# Editing a minibinder against a Panacea domain-containing protein

The target was a Panacea domain-containing protein from Hyphomicrobiales, possibly a single domain of a larger protein.

Target sequence: MDKEKAVEALVYIAREFPRVGRFHASKILYFAERKHLREYGRPIVGDRYIAMENGPVPSFAYDVLRGTVVPDDRELVIGALRQNDRFRHPAYEAEREPDLDVFSATDIECLNWAIEHCRLKTFGAISDETHTHVAWDRARLNGPMSFDDFMDGADPDVVEDAEEFASYGVL

Starting 75-residue binder: MVELNQPIVLDGVKYTIKSMELGRDENGRAVLTIRLRNVETGEEEVERLASSDEEQVLEVAYVILDEELFEKFLQ

In silico complex, binder last:
Amino acid sequence: MDKEKAVEALVYIAREFPRVGRFHASKILYFAERKHLREYGRPIVGDRYIAMENGPVPSFAYDVLRGTVVPDDRELVIGALRQNDRFRHPAYEAEREPDLDVFSATDIECLNWAIEHCRLKTFGAISDETHTHVAWDRARLNGPMSFDDFMDGADPDVVEDAEEFASYGVL
Amino acid sequence: MVELNQPIVLDGVKYTIKSMELGRDENGRAVLTIRLRNVETGEEEVERLASSDEEQVLEVAYVILDEELFEKFLQ
């Protein structure tokens, strides 16, 4: 997983979607990662997803949003986001421009799609949708999700490319 | 109800948000009604977001409205 890229993805989301809530930001990352895996056979960030009651949660990105990253990771998050506590769940603004050099064109395509997909939906509607996903359904509650399950029903050629990529080991 | 003229993109389609209104349905759930105009065709569309937790629809409104307009919206 790429921690720098996770922070830049959150900054990108908060710039494109100012005052985005914590829940929405985490689910936007999930939807983007899922789409990129299913279409291109590779993750964007490669975060570890947990199947929580209200849907998938990216572990590192969520720690960034909660301000609970370990001390070694604090340099990555300084000056990235500004928090707003208007509601029970905080909202965020970008404190700086994202470093777009960390992203491929397909990364940005999937991030933009996920932002548009979530933008006019409530917490509950997004949660309900993620509960229909195989990756959520197969995981134990509060347990790890598998990227193989993100790809359930995806194009077999993409699945094959992803499996070869994951097994190549050297790179 | 507040009136707006704010651009938004949904599923690759460009819209203008024309208005936003907070109400209740027959079951007492909070309903946020958002009126949109498709920029290319001029057609108007209505999105209705309902929740038994009013904060969930207000969070959507808060993202769209600036702070001053959001406070007016709540009056």

The site comprised three stretches of the target: Phe17 to His24, Asn84 to Ala91, and Glu116 to Gly124. Together they presented several arginines among aromatic and aliphatic side chains. All structures were computed, and every outcome rests on a prediction model's interface score without experimental confirmation.

## Trial 1: E47H, E67D

E47H and E67D made a better predicted binder than the starting design, and both were carried forward. Binder position 47, in strand 4, had no steady target contact before or after. In helix 2, Glu67 had formed a salt bridge with target Arg86, whereas the shorter Asp67 paired with Arg19. Binder Val63 lost its backbone hydrogen bond to Arg19. The new pairing may have helped, but neither edit was tested alone.

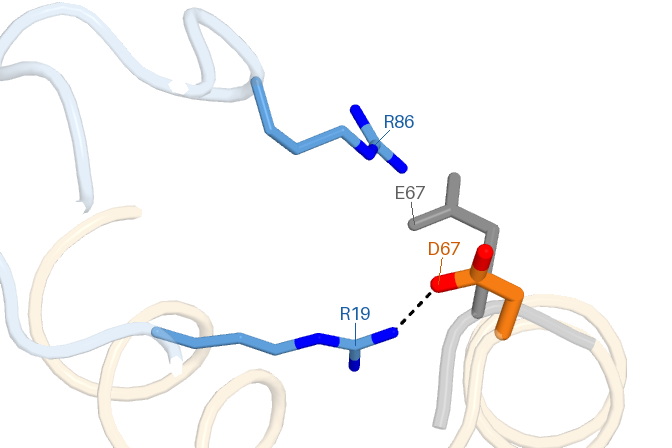
E67D near target Arg19 and Arg86, with the old side chain gray, the new one orange and target residues blue. Each close-up shows one of several predicted models, with close polar atoms joined by dashes; the description keeps to bonds found in a majority of the models.

## Trial 2: I64V, F70L, E71W

With I64V, F70L and E71W, predicted binding was far weaker than for the running best. The variant could not be placed confidently on the target. Previously, Ile64 in binder helix 1 had grazed target Leu120, while in helix 2 Phe70 lay against Arg86 and Phe87 and Glu71 formed a salt bridge with Arg86. Losing both an aromatic ring and a complementary charge there plausibly contributed.

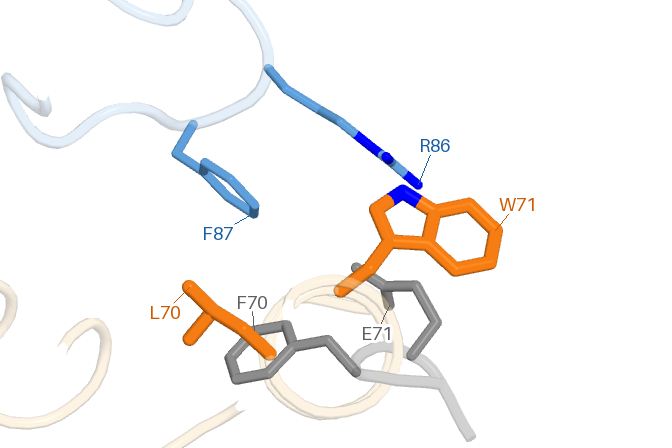
E71W and F70L beside target Arg86 and Phe87.

## Trial 3: Q56I, D66L, D67N

The combination of Q56I, D66L and D67N was far inferior by the score and yielded no reliable pose. Gln56, in binder helix 1, had packed against target Phe123 and hydrogen-bonded to the Gly124 backbone, which an isoleucine side chain cannot do. The other edits removed two negative charges near target Arg19: loop residue Asp66, in marginal contact, and its salt-bridge partner Asp67. Any of these losses could have mattered.

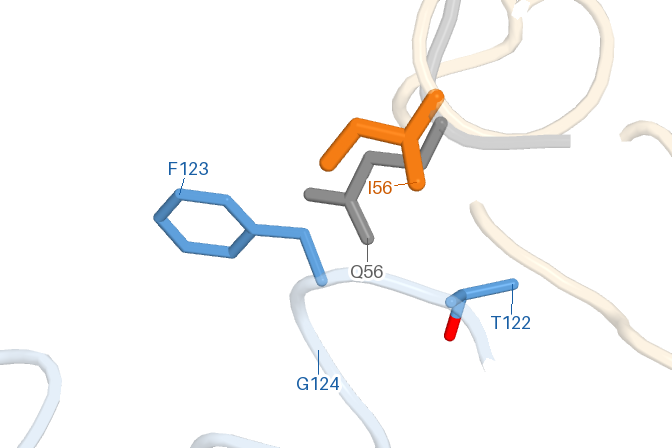
Q56I, overlaid on the earlier pose, with target Thr122, Phe123 and Gly124.

## Trial 4: V9K

V9K alone strengthened predicted binding and joined the running best. Like valine, the lysine in binder strand 1 rested against target Glu116, and it added a backbone hydrogen bond to Arg119, one that Val9 had also made in the starting design. A positive charge may suit the acidic neighbor, although no salt bridge appeared.

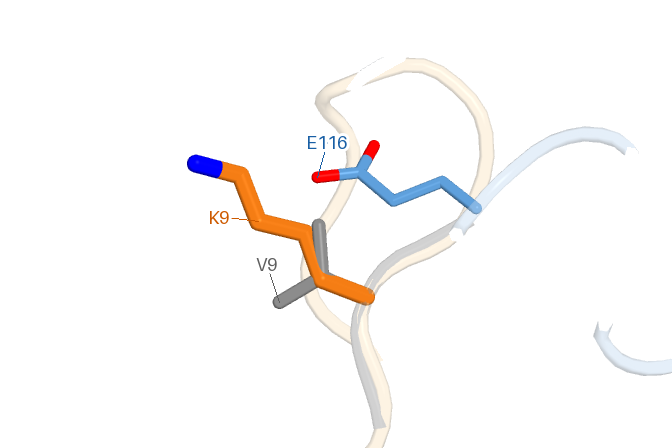
V9K next to target Glu116.

## Trial 5: I8S, K9R, E59D

I8S, K9R and E59D produced a much poorer predicted binder. In binder strand 1, Ile8 had packed against target Arg119 and Leu120, but the small, polar Ser8 held no steady contact. Arg9 lay away from Glu116, beside the like-charged target Arg19. Binder Leu10 lost Leu120, and Asp11 and Gly12 lost their backbone hydrogen bonds to Glu116. Asp59 in helix 1 still met Phe87, and His47 gained contact with Leu120. The pattern suggested that strand 1 had been dislodged.

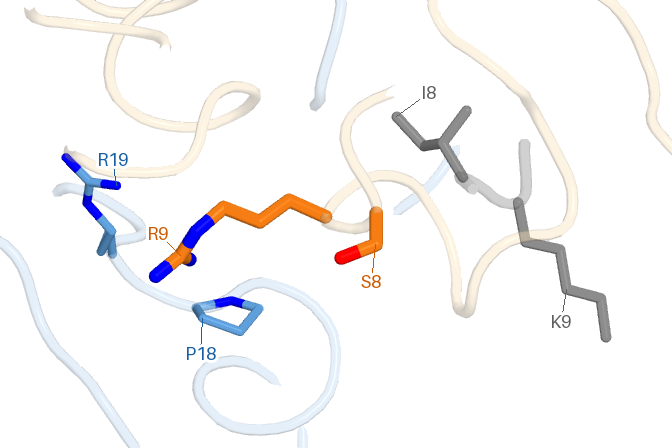
K9R and I8S near target Pro18 and Arg19, with the old binder overlaid on the new pose.

## Trial 6: T33A, Q56E, V63M

The variant carrying T33A, Q56E and V63M was superior by the score and became the running best. Binder position 33, in strand 3, remained without steady contact. Glu56 preserved glutamine's packing against target Thr122 and Phe123 and its hydrogen bond to the Gly124 backbone. In helix 1, Val63 had touched Phe17 and Arg19, and the longer, flexible Met63 also reached Val20 and His24. Binder His47 now packed against Leu120 and hydrogen-bonded to its backbone. The broader interface may explain the gain, but no single edit could be credited.

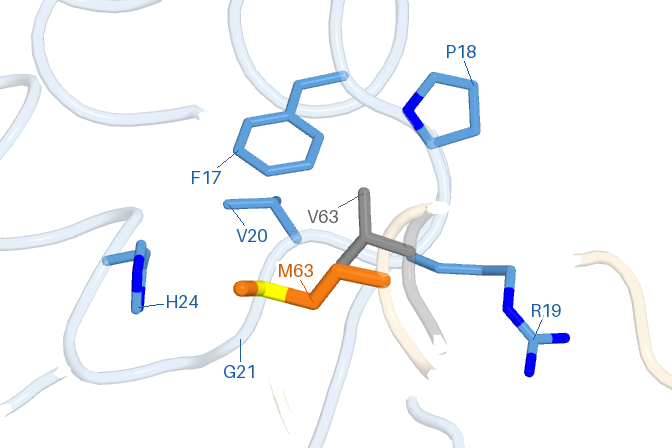
V63M among target Phe17, Arg19, Val20 and His24.

## Trial 7: L36E, E59Q, Y62N

Predicted binding fell sharply with L36E, E59Q and Y62N, and no dependable pose emerged. Tyr62, in binder helix 1, had packed against target Arg19, Arg86 and Phe87, with a hydrogen bond to Asn84 and a backbone one to Arg19. Asparagine was probably too small to span that surface. The other edits neutralized Glu59, which had lain against Phe87, and put a charge in strand 3, where Leu36 had brushed the hydrophobic Leu120.

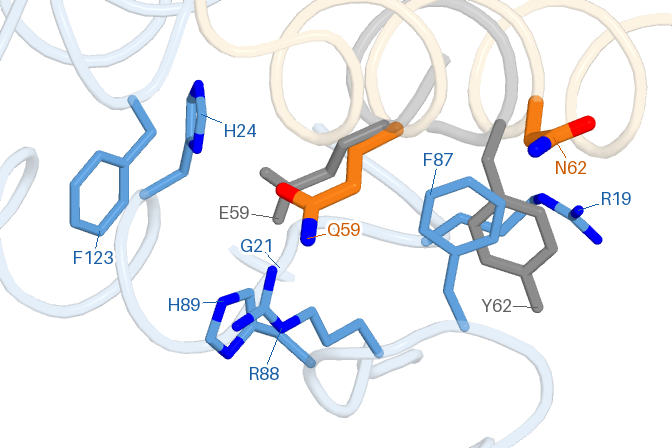
Y62N and E59Q, overlaid on the earlier pose, with target Arg19, His24, Phe87 and Phe123.

## Trial 8: L10N, V60M, E71D

L10N, V60M and E71D together were far inferior by the score, leaving the binder's placement uncertain. Leu10 in binder strand 1 and Val60 in helix 1 had both packed against target Leu120, with Val60 also meeting Thr122. Making one polar and the other longer may have spoiled this hydrophobic fit. Asp71 retained the charge that had paired with Arg86, but with less reach.

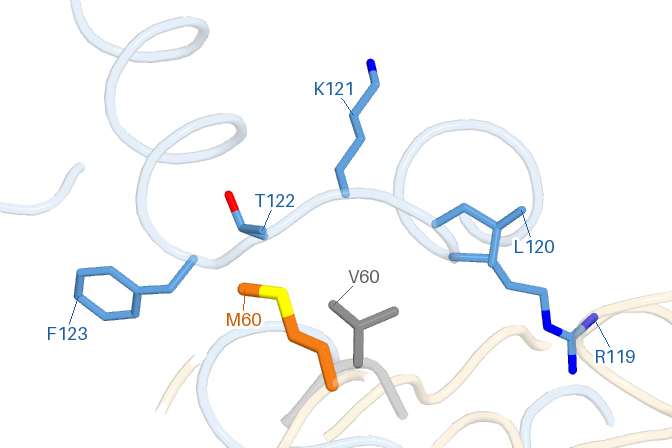
V60M, overlaid on the earlier pose, beside target Leu120 and Thr122.

## Trial 9: D66T

D66T left predicted binding essentially unchanged and was not kept. Either residue in this binder loop only skimmed target Arg19, although binder Tyr62 gained a hydrogen bond to that arginine. The charge at position 66 therefore seemed dispensable.

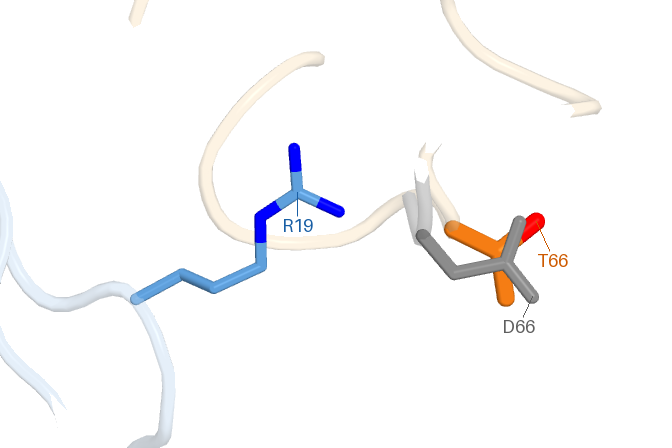
D66T near target Arg19.

## Trial 10: K9T, M63Q

K9T with M63Q gave a comparable predicted binder, so the running best stood. Binder Thr9 packed against target Glu116 as lysine had. Gln63 kept Phe17 but lost Arg19, Val20 and His24. Unless the edits offset each other, neither the lysine's charge nor the methionine's wider contacts were essential.

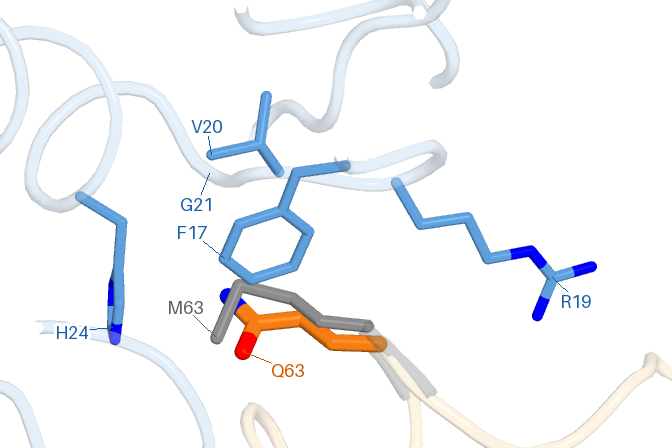
M63Q with target Phe17, Arg19, Val20 and His24.

## Trial 11: L58I, L65Y

After L58I and L65Y, predicted binding was much weaker. Ile58 in binder helix 1 still packed against target Phe87, and loop residue Tyr65 retained the backbone hydrogen bond to Arg19. Binder Glu59 lost Phe87, while Asp53 gained a salt bridge with Arg88 and Phe70 gained contact with Arg86. These shifts did not clearly explain so large a drop.

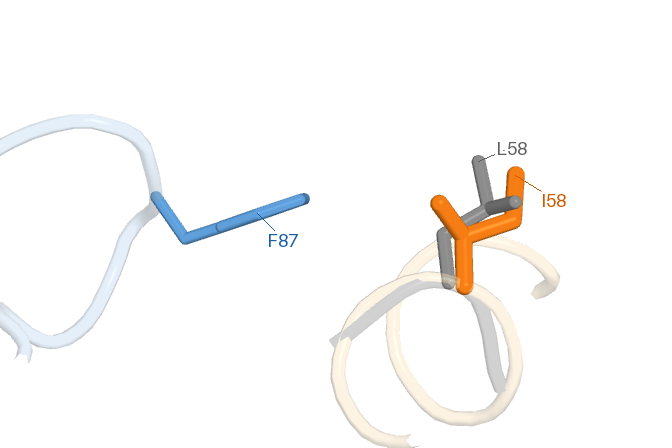
L58I against target Phe87.

## Trial 12: K9F, E59M, L65M

K9F, E59M and L65M were about level with the running best by the score and were not adopted. Binder Phe9 still met target Glu116, and Met65 kept the backbone bond to Arg19. Met59 touched His89 as well as Phe87, and binder Leu36 packed against Leu120. The additional packing brought no net benefit.

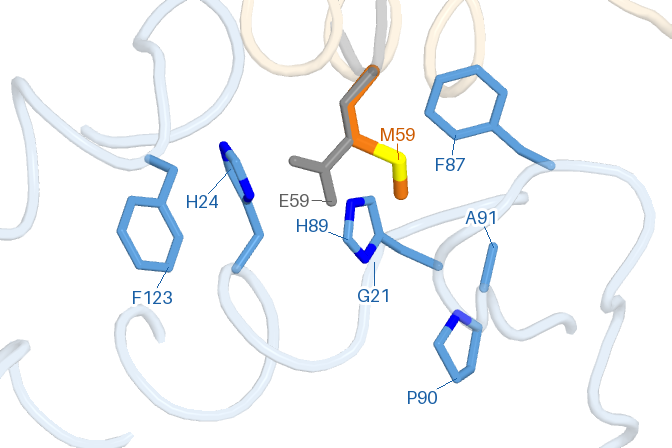
E59M near target His24, Phe87, His89 and Phe123.

## Trial 13: E40K, E55N

E40K and E55N made no appreciable difference to predicted binding and were set aside. The charge reversal at binder position 40 lay in a loop with no steady target contact. In helix 1, Glu55 had only grazed target Phe87, whereas Asn55 packed against Arg88 and hydrogen-bonded to it.

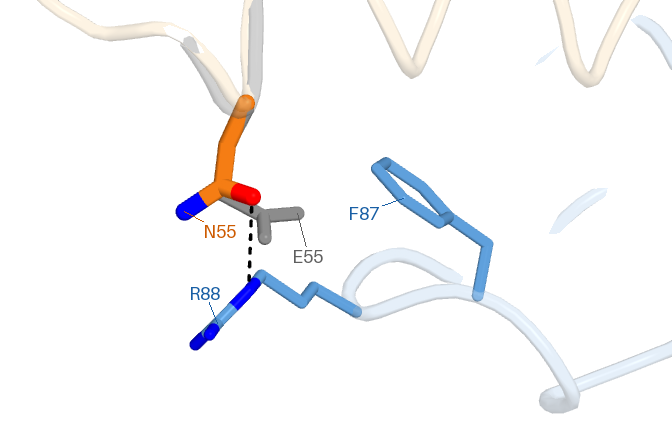
E55N beside target Phe87 and Arg88, in the variant with E40K.

## Trial 14: E55N, F70Y

Pairing E55N with F70Y gave a similar predicted binder, and the running best remained. Binder Asn55 again exchanged a slight contact with target Phe87 for packing against Arg88, this time without the hydrogen bond. Tyr70 lay against Phe87 as phenylalanine had, suggesting that either ring fitted.

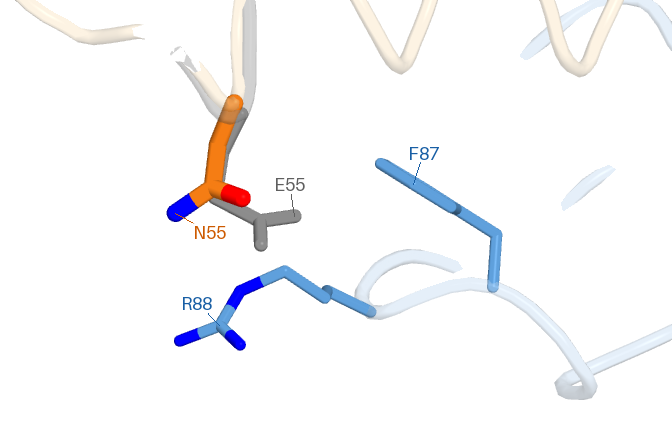
E55N beside target Phe87 and Arg88, in the variant with F70Y.

## Trial 15: P7E, D66T

Predicted binding held steady with P7E and D66T, and neither was retained. Binder position 7, in strand 1, made no steady target contact as either residue. Thr66 again stayed at the fringe of target Arg19, and binder Tyr62 again gained a hydrogen bond to it.

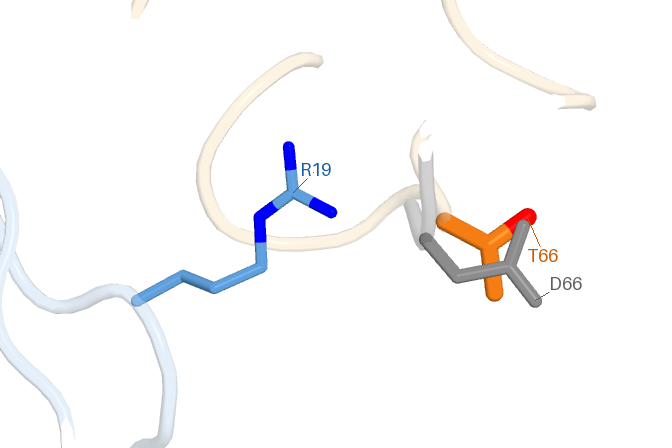
D66T near target Arg19, in the variant with P7E.

## The best design and what the predictions favored

The best design came from trial 6 and carried V9K, T33A, E47H, Q56E, V63M and E67D. It was a far better predicted binder than the start, with a confidently modelled interface.

Final sequence: MVELNQPIKLDGVKYTIKSMELGRDENGRAVLAIRLRNVETGEEEVHRLASSDEEEVLEVAYMILDDELFEKFLQ

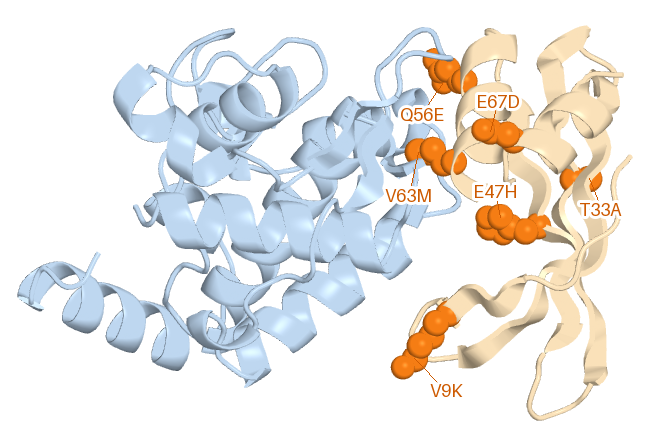
The final complex, with the target pale blue, the binder pale orange and side chains that differ from the start as orange spheres.

The predictions favored a hydrophobic cluster around target Leu120, supplied by binder Ile8, Leu10, Ile34, Leu49, Val60 and Ile64 and bordered by His47. The backbones of binder Asp11 and Gly12 held target Glu116, while glutamine or glutamate at position 56 reached the Gly124 backbone. Around target Phe87, they favored Leu58 and aromatic rings at binder positions 62 and 70, with acidic residues at 67 and 71 to meet target Arg19 and Arg86.

Binder positions 7, 40, 55 and 66 tolerated the edits tried. Position 63 accepted methionine or glutamine, and position 9 accepted lysine, threonine or phenylalanine. The predictions argued against polar residues in the Leu120 cluster, removing the rings or the helix 2 charges, and combining L58I with L65Y. Every large loss involved several edits, however, so the individual causes remained inferences.